# Changing a helical minibinder against a Sphingomonas STAS/SEC14 domain-containing protein

Target sequence: MTLIPIADDPAFAAGIDPATRRLDFALFGHWDLPTVTRFETAIRATVARLPSLGIRPGDQVALFDTTRFTVQSPDVLAALGRIASDPRVTSRRIALVLASALLRMQAKRAMPHLAFFDSRDAALGWLAGNEPPPA

Starting binder, 86 residues: HMSIVDYALKKLIAGAKKGMDEKELRKLAKKMTLKQLAKLYVAFEKIRRENPAVNTPAGQRIAEVLEEEMDKIAQRMERGEIPEDQ

Backbone model:
């Protein structure tokens, strides 16, 4: 029932819930490009762990909790957008949880293909089902 | 000769070291567009990360107030009260 921790960084946390085949990421604060690099490494490590848990890479879903993430520079947003489009770390469904109108504007411009949610519960419900993402 | 963003940044740096009246900070922020505020915020956070004298409780509060003011503008844009991208 608890997450298997993969990374615990001052700027982010990463874990796996094997019961629901879900990657769980939380992002914090204001980032620079070196932080994005560490985050990409953490994502790759998280995906690499999946076979040992009986999960075929690509069959998992992913939740990114950005409720404590702030405004980011264009360079950071572009780098995150490239990671979000990288097929080597792809997930079957990717949900982004946000609390900020400003961050929502930034994320929709950089990563328009992700599903956006105002609450963790709505995101979890969508990740568990097959229904289309909300509009 | 100094842009409003450069002027504001100087005031924020001084405020992080010596304190800054929140009312004056919000008044300054209201003179700026969302694009200008985002530029200011990114520049200030870079300085706070690099300079311990600026990375103070007052500096953290300044950053929080800027985030609040930017989010107010973004919320108005989402509600259709002002045009997006201004």
């Amino acid at each position: 029932m608890t997450l298997i921790p993969i990374a615990d960084d001052p700027a982010f946390a990463a874990g796996i819930d094997p019961a629901t085949r879900r990657l769980d990421f939380a992002l914090f604060g204001h980032w620079d490009l070196p932080t994005v690099t560490r985050f990409e490494t953490a994502i790759r490590a998280t995906v690499a762990r999946l076979p040992s848990l009986g999960i075929r890479p690509g069959d998992q879903v992913a939740l990114f909790d950005t409720t404590r993430f702030t405004v980011q520079s264009p360079d950071v947003l572009a780098a995150l957008g490239r990671i979000a489009s990288d097929p080597r770390v792809t997930s079957r469904r990717i949900a982004l949880v946000l609390a900020s109108a400003l961050l929502r504007m930034q994320a929709k411009r950089a990563m328009p293909h992700l599903a956006f949610f105002d609450s963790r519960d709505a995101a979890l419900g969508w990740l568990a089902g097959n229904e289309p993402p909300p509009a | 000769h100094m842009s409003i963003v450069d002027y504001a940044l100087k005031k924020l740096i001084a405020g992080a070291k010596k304190g800054m009246d929140e009312k004056e900070l919000r008044k300054l922020a209201k003179k700026m567009t969302l694009k200008q505020l985002a530029k200011l915020y990114v520049a200030f956070e870079k300085i706070r990360r690099e300079n311990p004298a600026v990375n103070t409780p007052a500096g953290q509060r300044i950053a929080e107030v800027l985030e609040e003011e930017m989010d107010k503008i973004a919320q108005r844009m989402e509600r259709g009260e002002i045009p997006e991208d201004q």

The site on the target combined a helical stretch (Ala101, Leu102, Arg104, Met105) with loop residues (His30, Asp32, Thr70, Val71, Ser73, Ser100). The binder met it with its third and fourth helices. All structures and binding effects described here were computed, not measured in a laboratory.

Each step changed the best design so far and was compared with it.

## Step 1: p.Glu78Tyr

The change p.Glu78Tyr was predicted to be severely damaging. In the binder's fourth helix, Glu78 had rested against target Ala101 and formed a salt bridge with Arg104. With tyrosine, the binder could not be placed reliably, plausibly because a bulky, neutral ring cannot replace that charge pairing. The starting design was retained.

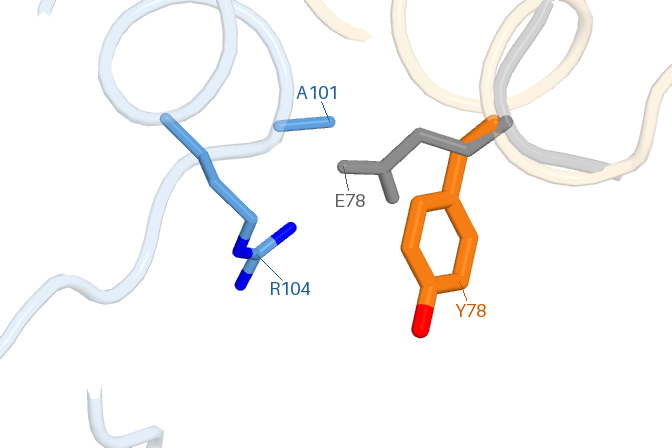
The p.Glu78Tyr variant overlaid on the earlier pose near Ala101 and Arg104, with the old side chain gray, the new one orange and target residues blue. Dashes in these pictures mark polar contacts in a single prediction; the discussion ignores those that don't recur across predictions.

## Step 2: p.Glu45Asp, p.Met70Phe and p.Gln75Leu

The calculation strongly disfavored this trio, and it was dropped. Binder Glu45 had lain against target His30, Met70 against Val71 and Leu102, and Gln75 had grazed Ala101. No dependable complex emerged. A rigid ring may have fitted poorly where flexible methionine sat, but the three effects could not be separated.

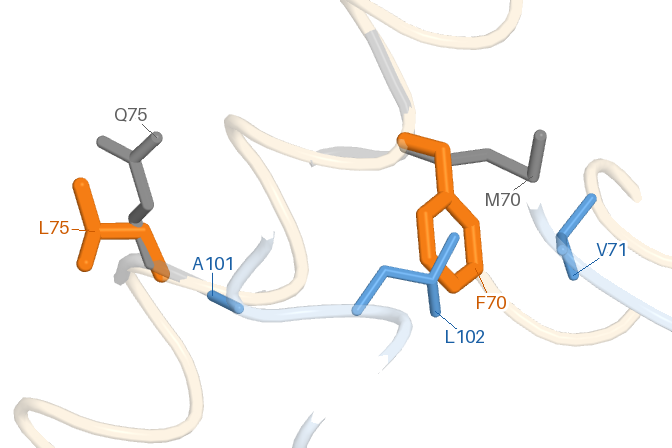
The changes p.Met70Phe and p.Gln75Leu overlaid on the earlier pose, with target Val71, Ala101 and Leu102.

## Step 3: p.Phe44Leu

Introducing p.Phe44Leu was predicted to be harmless, though it brought no gain and was not kept. Neither side chain at this third-helix position touched the target consistently. Elsewhere, binder Arg49 lost its salt bridge to target Asp32, binder Asp71 traded its hydrogen bond to Ser100 for packing, and binder Glu84 paired with Arg109.

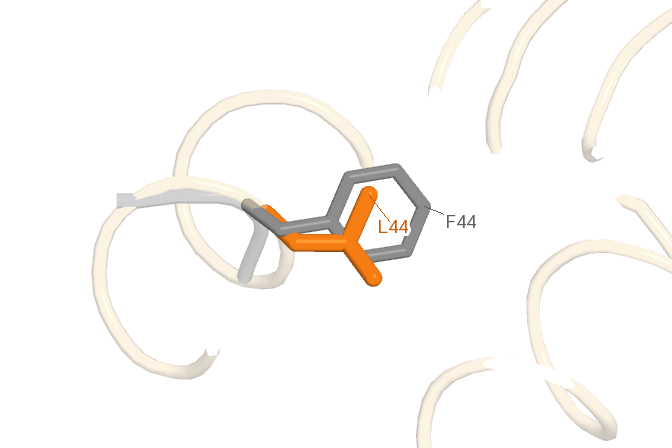
The change p.Phe44Leu, with no target residue near enough to draw.

## Step 4: p.Val54Ala

The substitution p.Val54Ala was predicted to be tolerated, without benefit. This binder loop position made no lasting target contact with either residue, although binder Tyr41 gained packing against target Thr70. The starting design remained in place.

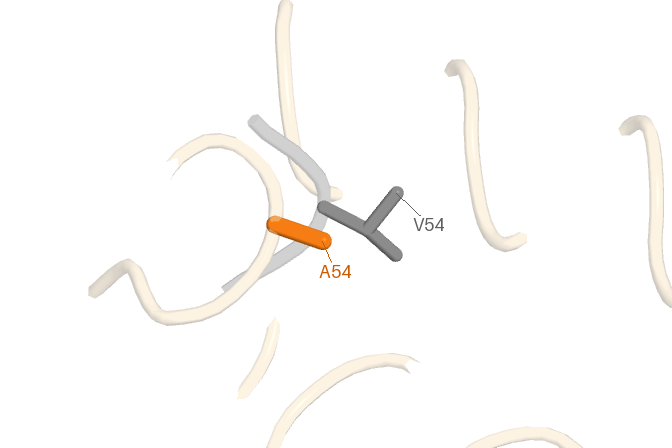
The change p.Val54Ala, with no target residue within drawing range.

## Step 5: p.Lys27Ala, p.Glu45Gln and p.Val54Ala

Together these changes were predicted to be advantageous, and all were carried forward. Binder positions 27, in the second helix, and 54 had no stable target contacts. Gln45 lay against target His30 as glutamate had, while binder Asp71 gained packing on Ser100.

Removing a negative charge in the neighborhood of target Asp32 may have helped. However, only p.Val54Ala had been tested alone, with no effect, so no single change could be credited.

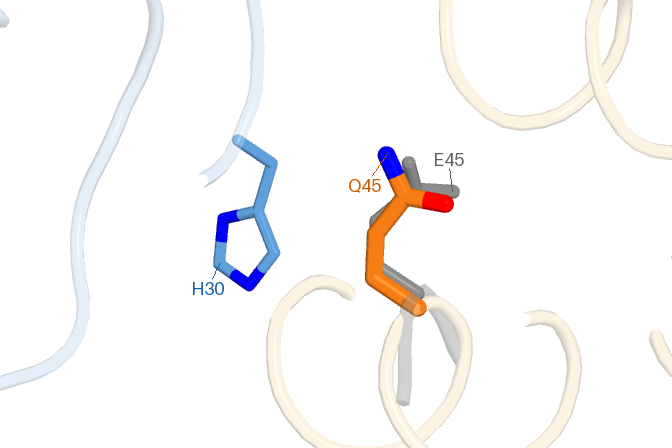
The change p.Glu45Gln beside target His30.

## Step 6: p.Glu67Gln

The calculation was indifferent to p.Glu67Gln, which was left out. From the binder's fourth helix, both side chains leaned on target Thr70. Glutamine has nearly the shape of glutamate, so this contact apparently did not need a charge.

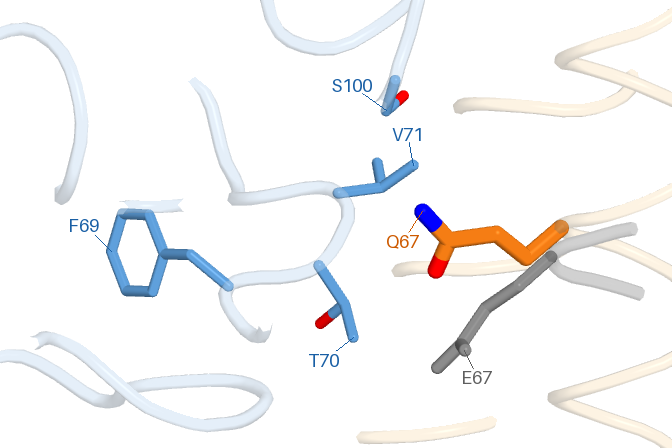
The change p.Glu67Gln with target Phe69, Thr70, Val71 and Ser100.

## Step 7: p.Tyr41Gly

Replacing the ring through p.Tyr41Gly was predicted to be tolerated. Binder Tyr41, in the third helix, had covered target His30 and Val71 and hydrogen-bonded to Thr70. Glycine did none of this, and binder Asp71 also lost its hydrogen bond to Ser100.

Possibly in compensation, binder Val42 and Glu67 settled against target Val71, with Glu67 also bonding to its backbone. With no net gain, tyrosine stayed.

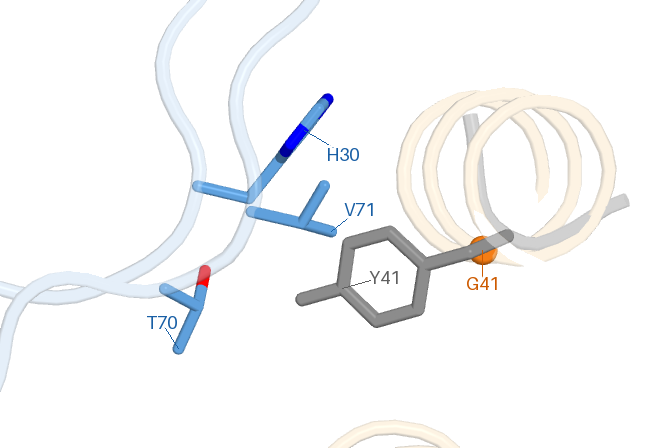
The change p.Tyr41Gly near target His30, Thr70 and Val71.

## Step 8: p.Asp71Glu

The change p.Asp71Glu was favored by the calculation and joined the best design so far. Binder Asp71, in the fourth helix, had packed against target Ser100 and hydrogen-bonded both to it and to the backbone of Ala101 and Leu102. Glutamate preserved all this and added packing on Ala101.

Exposed backbone NH groups at the start of a helix are good partners for a carboxylate. The extra methylene probably let the side chain reach them while lying closer against the surface.

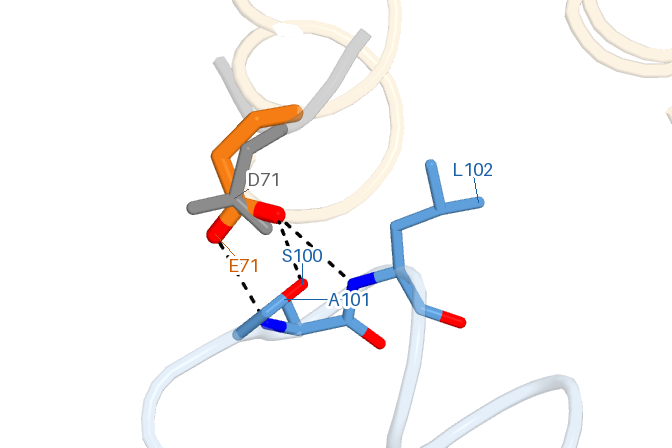
The change p.Asp71Glu with target Ser100, Ala101 and Leu102.

## Step 9: p.Lys23Glu

Reversing a charge with p.Lys23Glu was predicted to be harmless but unhelpful, and it was not adopted. This position in the binder's second helix had no persistent target contact before or after, which likely explained the indifference.

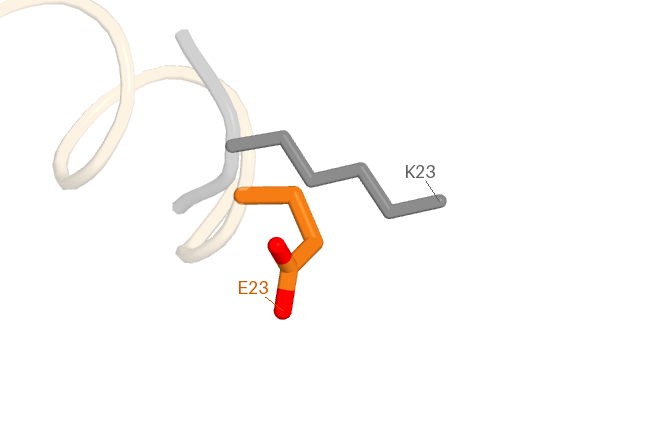
The change p.Lys23Glu, with no target residue close enough to show.

## Step 10: p.Tyr41Phe, p.Glu71Tyr and p.Ala74Leu

This combination was predicted to be very harmful and was discarded. Binder Tyr41 had touched target His30 and Val71, Glu71 had bonded to the Ser100–Leu102 segment, and Ala74, in the fourth helix, had nestled against Ala101 and Leu102. The variant had no trustworthy placement. Since even glycine had been tolerated at 41, the lost carboxylate and added bulk at 71 and 74 were likelier causes.

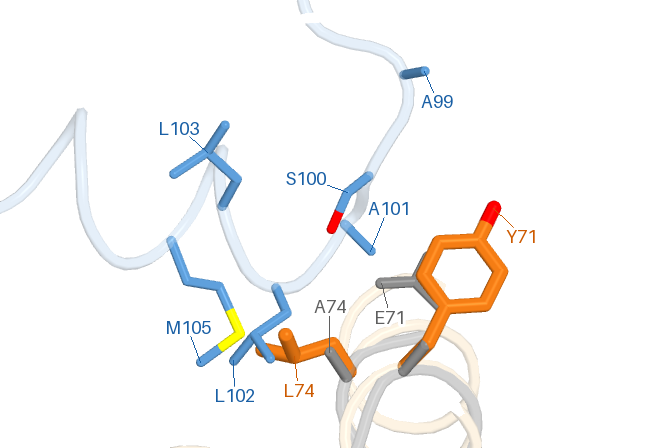
The changes p.Glu71Tyr and p.Ala74Leu overlaid on the earlier pose, with target Ala99 through Leu103 and Met105.

## Step 11: p.Val42Asp, p.Glu71Ile and p.Ala74Gln

These three were heavily disfavored by the calculation and set aside. Binder Val42 had rested on target Ser73, while Glu71 and Ala74 had held the start of the target helix. The binder's position became uncertain. Isoleucine's side chain cannot hydrogen-bond, glutamine needs more room than alanine, and aspartate is costly to bury, so any could have contributed.

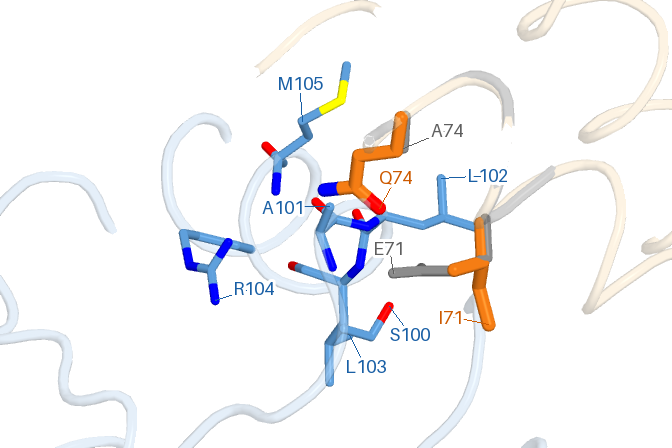
The changes p.Ala74Gln and p.Glu71Ile overlaid on the earlier pose, with target Ser100 through Met105.

## Step 12: p.Ala74Met

On its own, p.Ala74Met was predicted to be severely damaging, so alanine stayed. The binder's small methyl group had fitted against target Ala101 and Leu102, whereas methionine yielded no reliable complex. Methionine is hydrophobic, flexible and comfortable in helices, which pointed to size as the problem. Crowding here might also have accounted for steps 10 and 11.

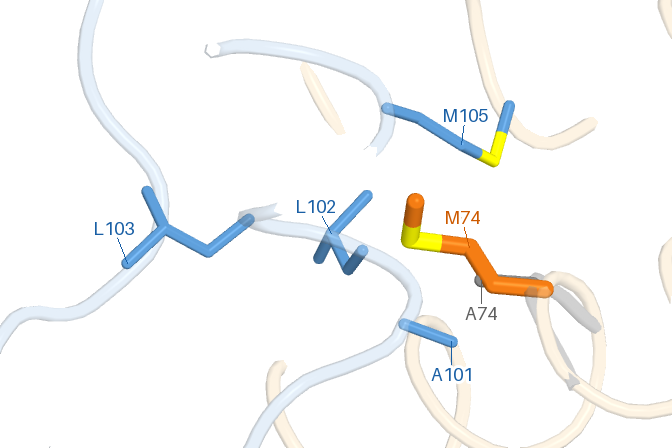
The change p.Ala74Met overlaid on the earlier pose, with target Ala101, Leu102, Leu103 and Met105.

## Step 13: p.Met2Ile

The change p.Met2Ile was predicted to be neutral and was not retained. Near the binder's N-terminus, neither hydrophobic residue engaged the target steadily.

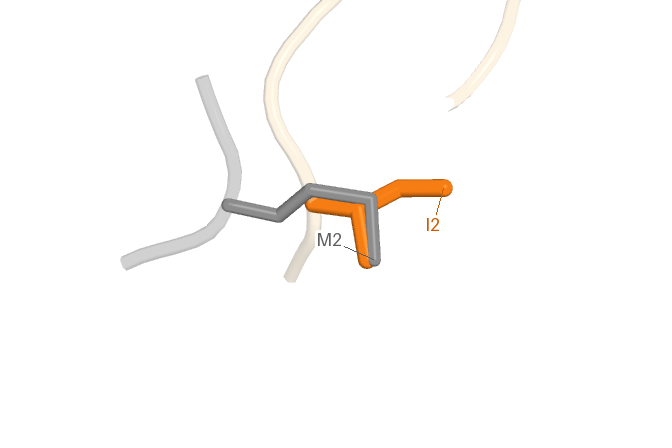
The change p.Met2Ile, with no target residue nearby to draw.

## Step 14: p.Ala38Leu

The substitution p.Ala38Leu was predicted to be helpful and was carried forward. Binder Ala38, in the third helix, had made no regular target contact, while leucine just brushed target Val71, Gln72 and Gln106. It may have filled spare room, although such light contacts did not fully explain the gain.

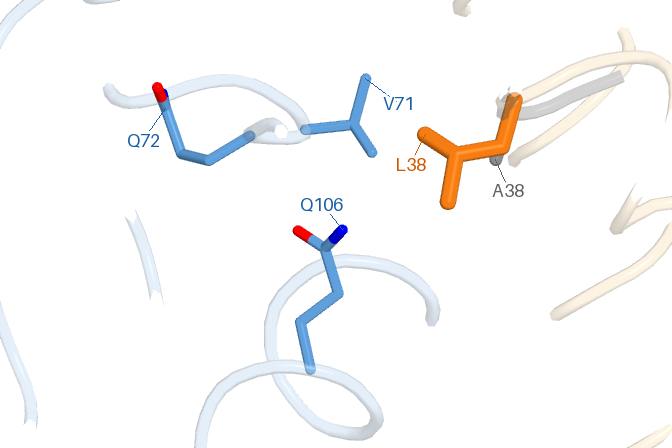
The change p.Ala38Leu with target Val71, Gln72 and Gln106.

## Step 15: p.Leu34Val, p.Met70Tyr and p.Glu78Tyr

The calculation strongly disfavored this set, which was abandoned. Binder Leu34 and Met70 had both pressed on target Leu102, and Glu78 had paired with Arg104. No convincing arrangement remained. Tyrosine at 78 had been damaging alone in step 1, so the shorter valine and bulkier Tyr70 could not be judged individually.

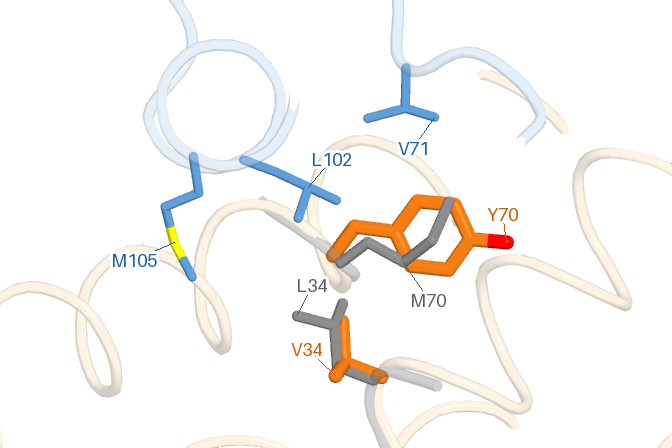
The changes p.Met70Tyr and p.Leu34Val with target Val71, Leu102 and Met105.

## Step 16: p.Ala74Leu, p.Glu78Asp and p.Glu84Arg

These changes were predicted to be highly damaging and were not kept. Binder Ala74 had sat against target Ala101 and Leu102, Glu78 had bridged to Arg104, and the loop residue Glu84 had skimmed Arg109. The modelled complex became unreliable. Crowding at 74 may have sufficed, though aspartate's shorter reach and a new positive charge near Arg109 could have added to it.

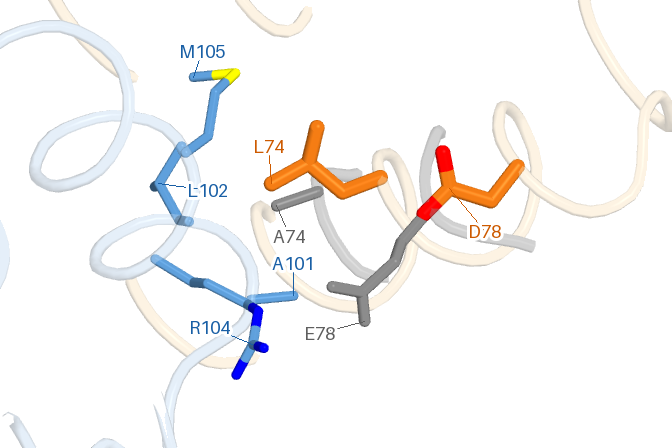
The changes p.Ala74Leu and p.Glu78Asp with target Ala101, Leu102, Arg104 and Met105.

## Step 17: p.Glu67Ser, p.Glu71Gln and p.Ala74Phe

This group was predicted to be very harmful and was rejected. Binder Glu67 had touched target Thr70, Glu71 had bonded to Ser100 and the neighboring backbone, and Ala74 had packed on Ala101 and Leu102. The variant could not be positioned with confidence. Phenylalanine presumably overfilled position 74, leaving the effects of serine and glutamine unknown.

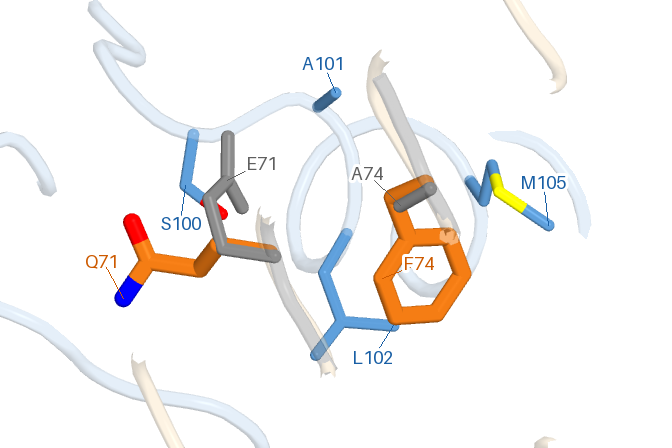
The changes p.Ala74Phe and p.Glu71Gln overlaid on the earlier pose, with target Ser100, Ala101, Leu102 and Met105.

## The resulting design

The best design overall came from step 14 and carried p.Lys27Ala, p.Ala38Leu, p.Glu45Gln, p.Val54Ala and p.Asp71Glu. The calculation favored it far above the starting binder and modelled its interface confidently.

Final sequence: HMSIVDYALKKLIAGAKKGMDEKELRALAKKMTLKQLLKLYVAFQKIRRENPAANTPAGQRIAEVLEEEMEKIAQRMERGEIPEDQ

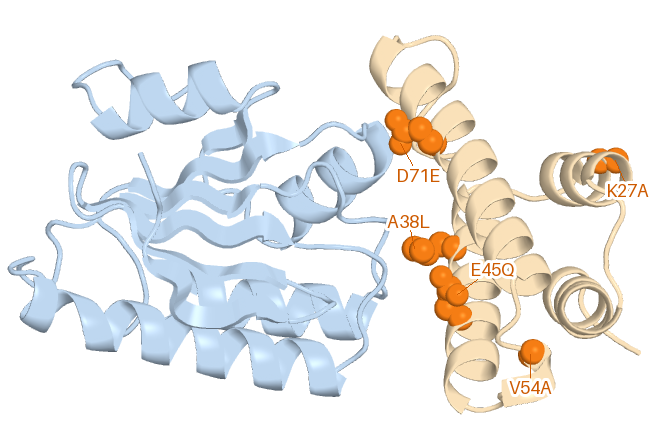
The whole final complex, with the target pale blue, the binder pale orange and side chains differing from the start as orange spheres.

## What this target wants from a binder

The predictions favored a close fit between the binder's fourth helix and target Ser100 through Met105. That meant glutamate at binder 71 to bond with Ser100 and the helix backbone, small alanine at 74 against Ala101 and Leu102, and glutamate at 78 to pair with Arg104. Hydrophobic binder Leu34 and Met70 covered target Leu102, and Met77 covered Met105, though none was tested alone.

Toward the target's loops, leucine was favored over alanine at binder 38, and Gln45, against His30, belonged to a favored combination. Binder Val42 met Ser73 and Arg49 paired with Asp32, while positions 41 and 67 accepted substitution.

The predictions argued most clearly against enlarging binder Ala74 or replacing Glu78 with tyrosine. Aromatic rings at 70 and non-acidic residues at 71 appeared only in disfavored combinations, so they remained suspect rather than individually ruled out.